Substitutions in a minibinder against a DUF2299 domain-containing protein

The target was a DUF2299 domain-containing protein from a Sulfolobales archaeon.

Target sequence: MASDAEVVNWFVELGMKVEKVTSGNYYFHITIGPPVGEGLKVSVLRKTPSSKYYVIAVNLDLPEDKLKERPELLTELKLDLLRMNVEFVFMPPDQEVPRTVQIAKLAFLDGLTSNEMLNLVTLVKNAAYLVLTRIYG

Starting binder sequence: SEYSLEEALEIAGDLLSLQIEEYEDEFEPKDYLGAFLYLLKYTDKEKADEIGIDGLEEAYEEVIEEYGIDPDTTKPLDLLSLVIEKVVEKYEN

Co-folded model of the target and the binder:
Amino acid sequence: MASDAEVVNWFVELGMKVEKVTSGNYYFHITIGPPVGEGLKVSVLRKTPSSKYYVIAVNLDLPEDKLKERPELLTELKLDLLRMNVEFVFMPPDQEVPRTVQIAKLAFLDGLTSNEMLNLVTLVKNAAYLVLTRIYG
Amino acid sequence: SEYSLEEALEIAGDLLSLQIEEYEDEFEPKDYLGAFLYLLKYTDKEKADEIGIDGLEEAYEEVIEEYGIDPDTTKPLDLLSLVIEKVVEKYEN
Repeated sequence: MASDAEVVNWFVELGMKVEKVTSGNYYFHITIGPPVGEGLKVSVLRKTPSSKYYVIAVNLDLPEDKLKERPELLTELKLDLLRMNVEFVFMPPDQEVPRTVQIAKLAFLDGLTSNEMLNLVTLVKNAAYLVLTRIYG
Repeated sequence: SEYSLEEALEIAGDLLSLQIEEYEDEFEPKDYLGAFLYLLKYTDKEKADEIGIDGLEEAYEEVIEEYGIDPDTTKPLDLLSLVIEKVVEKYEN
């Protein structure tokens, strides 16, 4: 089983910018960003020492004006995220014009490899960029 | 299903936790129940359908009354944790 320190090292060795989040209520919480500059940061966290999985997540603020302007956009975003097989939630739920979306995946500790973890972090990151591209592109 | 009731609820809560922490004061407590149910459906649709929004709202109201909670001044994560405990009590077995 991979340790939290090993997971950190997998991304550090790839040259990603790994930052520890010390102000939260999680046993383990890092953000993973691009090697240099500004870019999307992906959270990787374990709530407690006994948690059997990491949560890999990104939260995005959604522009109200863009969603109102294009009523079909929300449905298109939901279909894209479903096709990518990521968990997601728009807040507030069941609204025509939600204010945020969280995109997430679980990574179970049992049998976790560096390649598997990289693929899941990349999946969540790509899903978030797809949302941004749909809205702003 | 793959999960016990408690496991499914824990996973759904953990999936939602970062959003709650980052947007703590942005949404009403009942909005988080809807989001929780939505994530629970991803985790275990059968359990989510059994509980439903009505089951979550009932547990929420019981928690409010039992603990004398003011939802406007209580952290949403603390409130959700209590609701999850109540749901386990009500639906286990």

All structures and binding effects described here, however plausible, were computed rather than measured.

The first variant was Glu22Leu/Phe27Ala. In the binder, Glu22 of the first helix hydrogen-bonded to target Asn59, and the loop residue Phe27 lay against target Met91, Pro92 and Arg99. In silico, the pair lowered affinity sharply. Leu22 still touched Asn59 but could not hydrogen-bond, and Ala27 only grazed Met91. Either loss could have been responsible, and the starting design remained the incumbent.

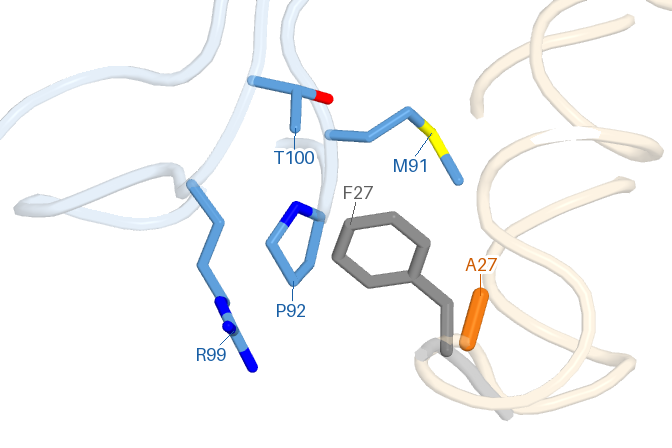
Phe27Ala beside target Met91, Pro92, Arg99 and Thr100, with the old side chain gray, the new one orange and target residues blue. Here and below, any dashes link polar atoms that lie close in one sampled model; only those that persist from model to model count as bonds in the text.

Glu21Pro/Tyr42Phe altered both helices. Binder Glu21 hydrogen-bonded to target Tyr26, and Tyr42 in the second helix rested on target Glu87 and Phe88. The predicted interaction was preserved, and the incumbent stayed. Phe42 kept both neighbors, while Pro21 made no stable contact. Binder Ser17 lost side-chain contact with Tyr26 and Leu18 gained contacts, so gains and losses may have canceled.

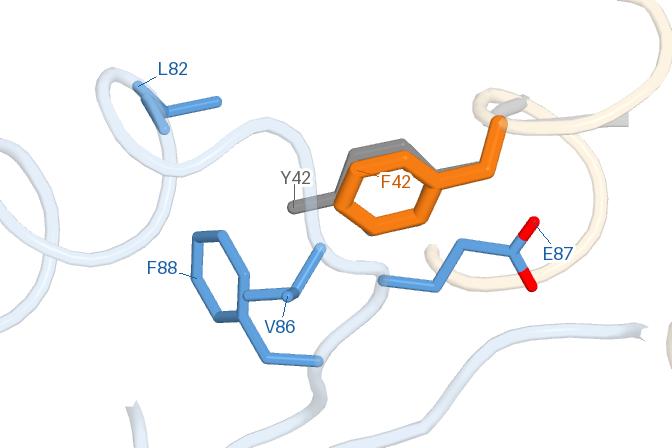
Tyr42Phe with target Leu82, Val86, Glu87 and Phe88.

Tyr23Leu/Phe27Glu replaced neighboring aromatics. Binder Tyr23 packed against target Asn59 and Thr100 and hydrogen-bonded to Asp61, while Phe27 covered target Met91, Pro92 and Arg99. Binding was predicted to be much poorer. The complex could not be modeled reliably, though stripping both rings plausibly removed too much packing surface.

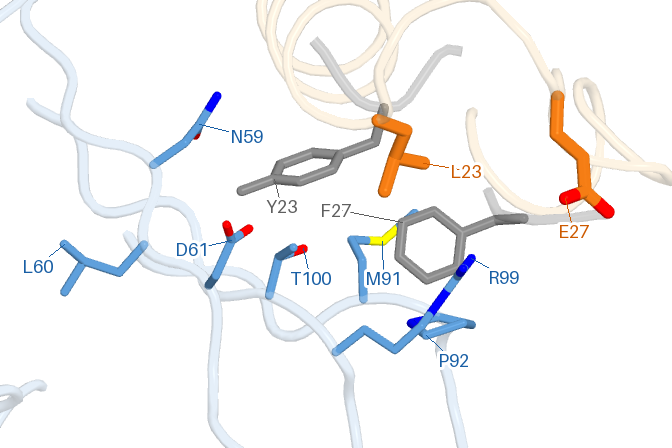
Tyr23Leu/Phe27Glu with target Asn59, Asp61, Met91, Pro92 and Arg99.

Glu26Arg/Phe27Leu changed the binder loop, where Glu26 formed a salt bridge with target Arg99, a residue that Phe27 also touched. Next to the incumbent, this variant was expected to bind far worse. Arg26 paired with target Asp61 instead, and Leu27 reached only Met91. The new salt bridge apparently could not make up for the original one and the lost packing.

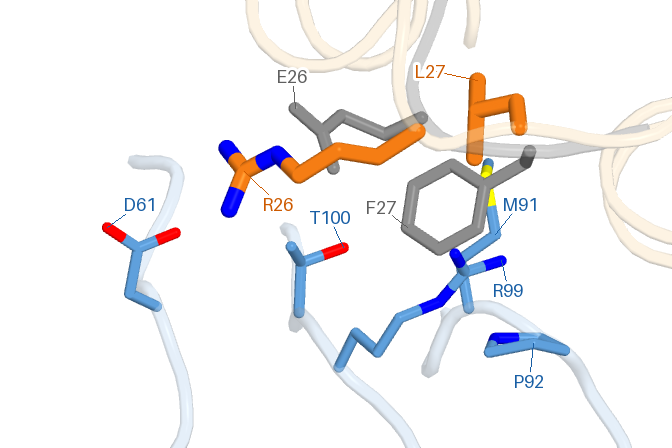
Glu26Arg/Phe27Leu with target Asp61, Met91, Pro92 and Arg99.

Asp31Pro/Leu39Phe fell in the binder's second helix, where Asp31 touched target Pro93 and Leu39 touched target Val89. Computationally, it bound very unfavorably compared with the incumbent. No dependable binding mode emerged. Proline may have disturbed the helix, or phenylalanine may have crowded the target strand.

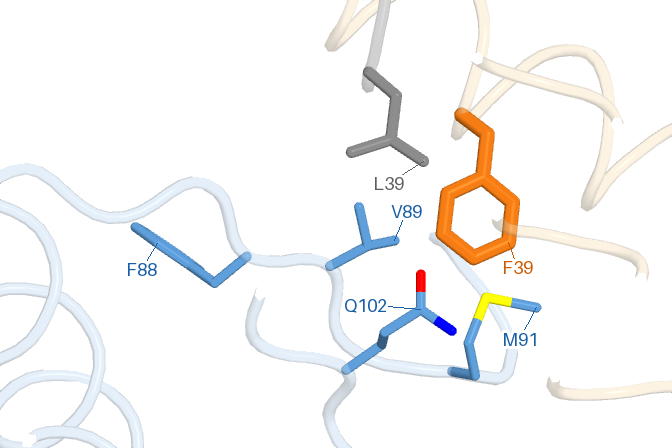
Leu39Phe with target Phe88, Val89, Met91 and Gln102.

Phe27Thr/Asp31Ile replaced binder residues that together covered target Met91, Pro92, Pro93 and Arg99. With the incumbent as baseline, predicted affinity fell steeply. The binder's placement was uncertain, but the result again suggested that a smaller residue could not stand in for the Phe27 ring.

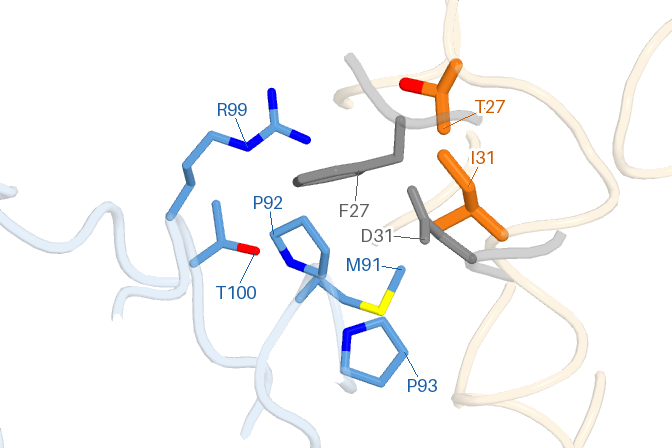
Phe27Thr/Asp31Ile with target Met91, Pro92, Pro93 and Arg99.

Gln19Arg was tested alone. Binder Gln19, in the first helix, touched target Met91, hydrogen-bonded to Thr100 and made a backbone hydrogen bond with Gln102. In silico, the substitution greatly lowered affinity. Arg19 kept those bonds, but the binder lost its Glu21 bond to target Tyr26 and its Asp31 contact with Pro93. The long, charged side chain probably fitted poorly and shifted its neighbors.

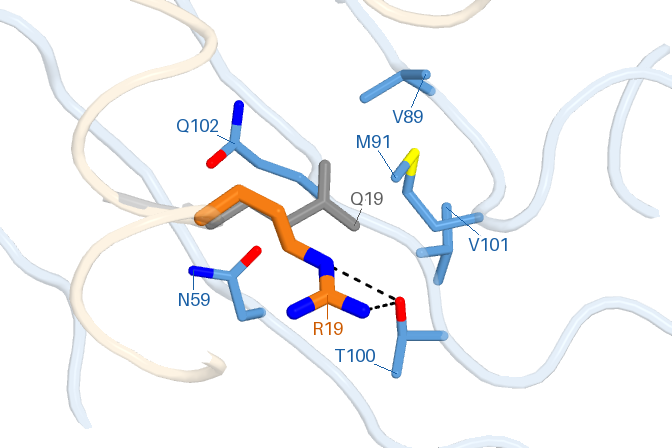
Gln19Arg with target Asn59, Met91, Thr100 and Gln102.

In Ser17Arg/Ala35Phe, both new residues were larger. Binder Ser17 hydrogen-bonded to target Tyr26, and Ala35 in the second helix sat against target Met91. The modeled interaction was severely weakened. With no trustworthy structure, crowding at either site was a likely but unconfirmed cause.

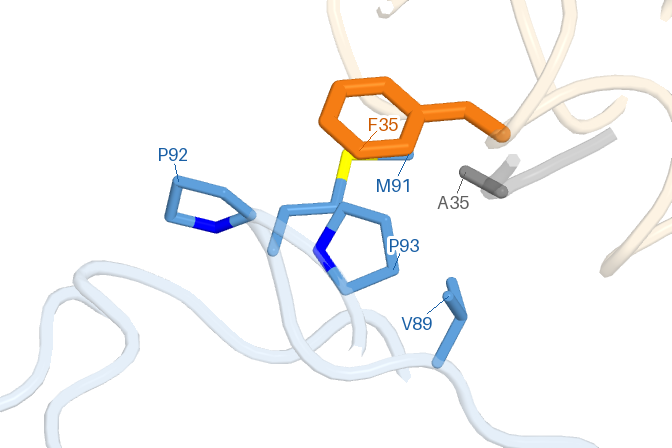
Ala35Phe with target Val89, Met91, Pro92 and Pro93.

Tyr42Phe was then made by itself, removing the hydroxyl from the binder ring that lay on target Glu87 and Phe88. Binding was predicted to be better, and this variant became the incumbent. Phe42 kept the same partners, so the contacts did not explain the gain, though burying an unpaired hydroxyl may have been costly. Glu21Pro had probably masked the benefit earlier.

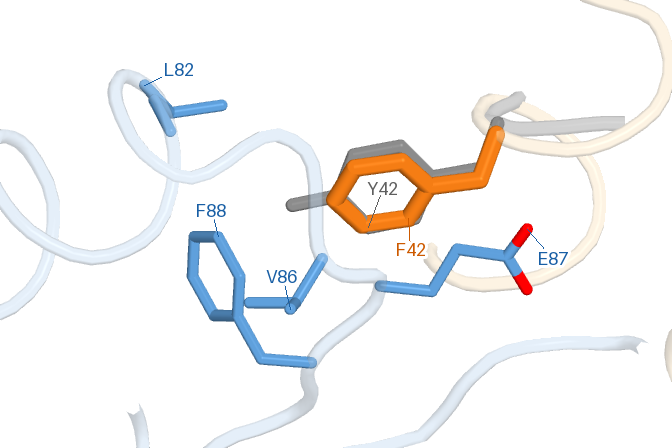
Tyr42Phe with target Leu82, Val86, Glu87 and Phe88.

Leu18Tyr/Tyr23Trp enlarged residues of the first helix. Binder Leu18 touched target Leu45 and made a backbone hydrogen bond to Tyr26, while Tyr23 engaged target Asn59, Asp61 and Thr100. The variant was expected to bind worse than the incumbent. Tyr18 spread across the target sheet and hydrogen-bonded to Ser43, and Trp23 kept the old partners, but binder Gln19 lost its bond to Thr100. The extra bulk may have strained the fit despite adding contacts.

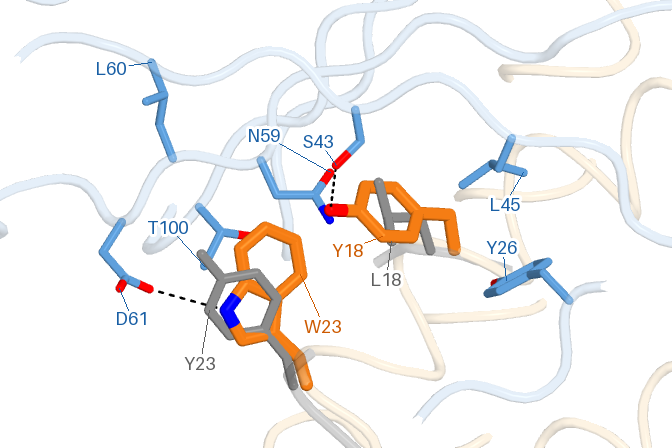
Leu18Tyr/Tyr23Trp with target Tyr26, Ser43, Leu45, Asn59, Asp61 and Thr100.

Gln19Tyr/Glu21Thr followed. In the incumbent, Gln19 contacted target Met91, Thr100 and Gln102, and Glu21 lay on target Tyr26 and hydrogen-bonded to the Asn25 backbone. Computationally, the variant bound less favorably. Tyr19 retained the glutamine's partners, whereas Thr21 hardly reached Tyr26. Either bulk at position 19 or lost contact at position 21 could account for the decline.

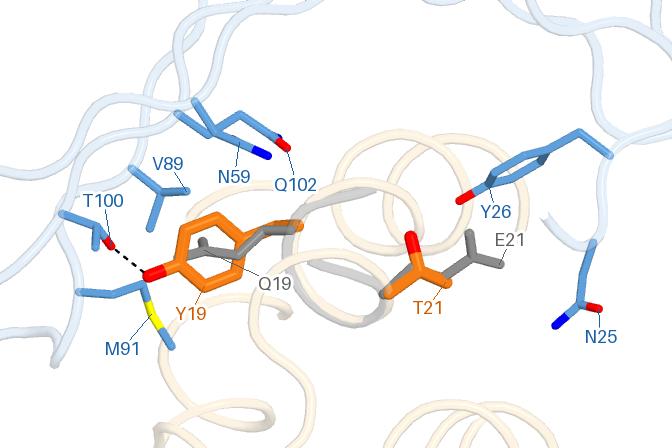
Gln19Tyr/Glu21Thr with target Asn25, Tyr26, Met91, Thr100 and Gln102.

Gln19Thr/Glu21Asn changed the same binder residues, which faced target Met91, Thr100 and Gln102, and Asn25 and Tyr26, respectively. Predicted affinity rose above baseline, and both substitutions were carried forward. Thr19 hydrogen-bonded to Gln102, and Asn21 to Tyr26. Short polar side chains seemed to suit these sites, although neither substitution was tested alone.

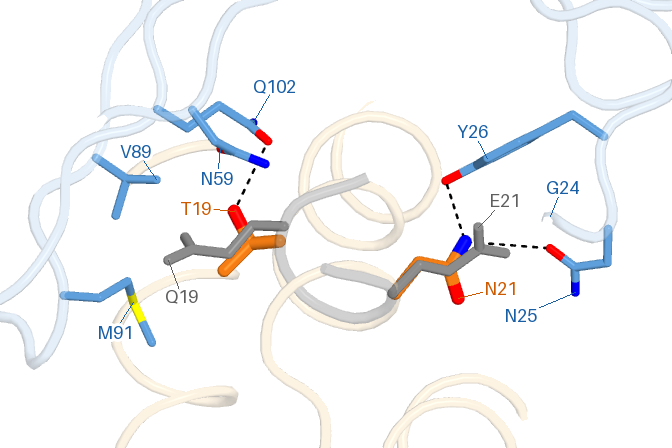
Gln19Thr/Glu21Asn with target Asn25, Tyr26, Asn59, Met91 and Gln102.

Phe27Ala was next made singly, deleting the binder ring that covered target Met91, Pro92 and Arg99. In silico, affinity dropped drastically, and no convincing complex was obtained. This isolated Phe27 as an anchor, probably because its broad nonpolar face packed against the methionine, the proline and the aliphatic stem of the arginine.

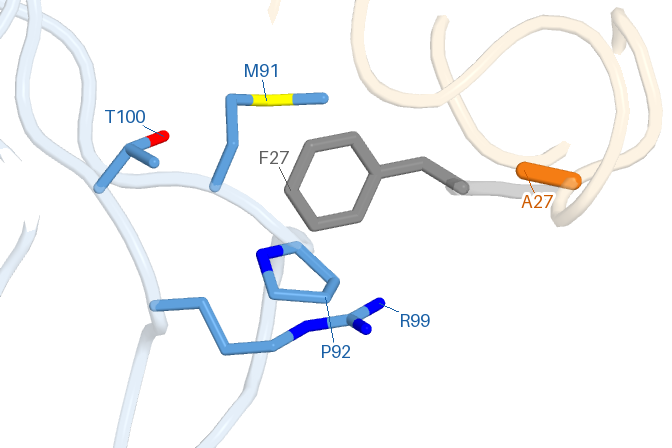
Phe27Ala with target Met91, Pro92, Arg99 and Thr100.

Tyr32Asn replaced a ring on the binder's second helix that touched target Met91. The predicted interaction was essentially unchanged, and the incumbent was retained. Asn32 only brushed Met91, suggesting that this ring contributed little while other binder residues still surrounded the methionine.

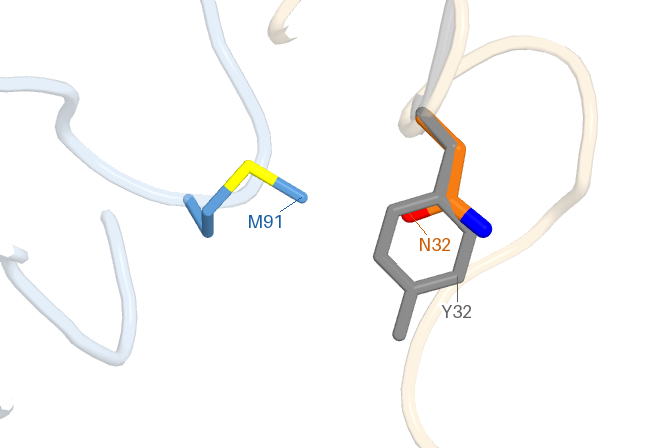
Tyr32Asn with target Met91.

Ile11Met/Tyr38Val involved both helices. Binder Ile11 packed against target Tyr53 and Leu106, while Tyr38 now lay against target Pro93 and hydrogen-bonded to Asp94. Binding was predicted to improve, and the variant became the incumbent. Met11 additionally reached target Phe108, and Val38 settled on Val89. Better nonpolar packing at either site may have outweighed the lost hydrogen bond.

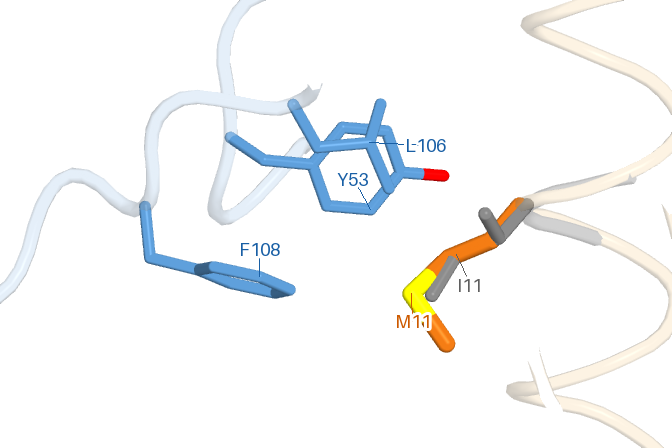
Ile11Met with target Tyr53, Leu106 and Phe108.

Ala35Tyr enlarged the small binder residue facing target Met91. Next to the incumbent, the variant was expected to bind much worse. Tyr35 touched both Val89 and Met91, but binder residues 17 to 19 lost contacts with target Tyr26, Ala57 and Gln102. The ring probably wedged the partners apart, consistent with the earlier variant containing Ala35Phe.

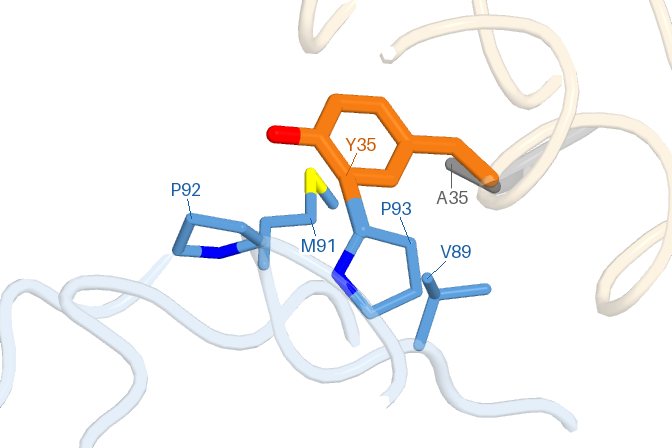
Ala35Tyr with target Val89, Met91, Pro92 and Pro93.

Tyr23Leu/Phe27Asp replaced the binder rings spanning target Asn59, Asp61, Met91, Pro92, Arg99 and Thr100. Computationally, it bound far less favorably than the incumbent. Asp27 formed a salt bridge with Arg99, but Leu23 scarcely touched Met91, and binder Ser17 and Leu18 lost hydrogen bonds to target Tyr26. Charge pairing appeared to be a poor replacement for aromatic packing.

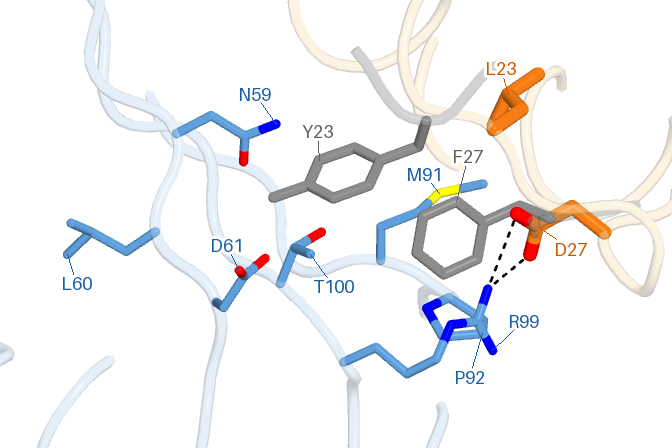
Tyr23Leu/Phe27Asp with target Asn59, Asp61, Met91, Pro92 and Arg99.

Leu15Ile altered a residue of the binder's first helix that touched target Leu106 and made a backbone hydrogen bond with Gln102. Predicted affinity stayed near baseline, and the substitution was not kept. Ile15 preserved both interactions and added target Val55, while binder Thr19 lost its backbone bond to Gln102. The site seemed to accept either aliphatic isomer.

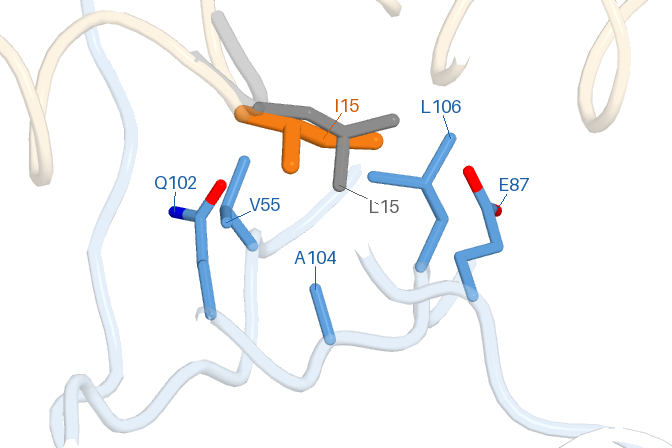
Leu15Ile with target Val55, Gln102, Ala104 and Leu106.

The best design carried Ile11Met/Gln19Thr/Glu21Asn/Tyr38Val/Tyr42Phe and was predicted to bind far better than the starting design, with a confidently modeled interface.

Final binder sequence: SEYSLEEALEMAGDLLSLTINEYEDEFEPKDYLGAFLVLLKFTDKEKADEIGIDGLEEAYEEVIEEYGIDPDTTKPLDLLSLVIEKVVEKYEN

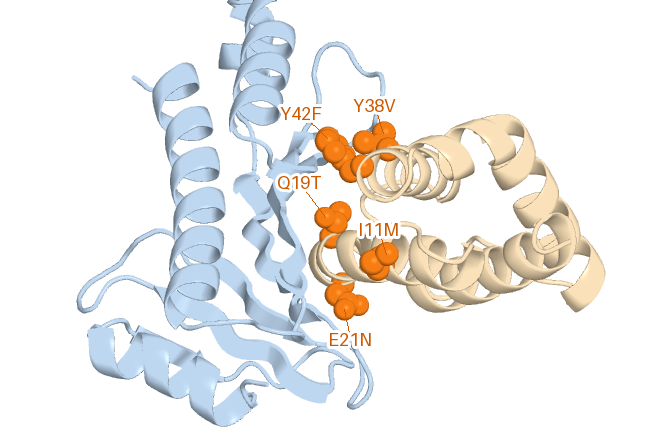
The final complex, with the target pale blue, the binder pale orange and side chains differing from the start as orange spheres.

Overall, the predictions favored phenylalanine at binder position 27, against target Met91, Pro92 and Arg99, and a small residue at position 35, facing Met91. They also favored Phe42 over tyrosine beside target Leu82, Glu87 and Phe88. Paired substitutions supported short polar residues at positions 19 and 21, bonding to target Asn59, Gln102 and Tyr26, along with Met11 on target Tyr53, Leu106 and Phe108, and Val38 on Val89. Binder Ser17, Glu22, Tyr23 and Leu39 held their contacts in the final model, although their contributions were never isolated. Position 15 tolerated leucine or isoleucine, and position 32 did not need its ring.

The predictions disfavored smaller or charged replacements for Phe27 and bulky side chains at positions 19 and 35. Added contacts or salt bridges did not improve modeled binding when they came at the expense of the Phe27 packing or the first helix's hydrogen bonds to the target.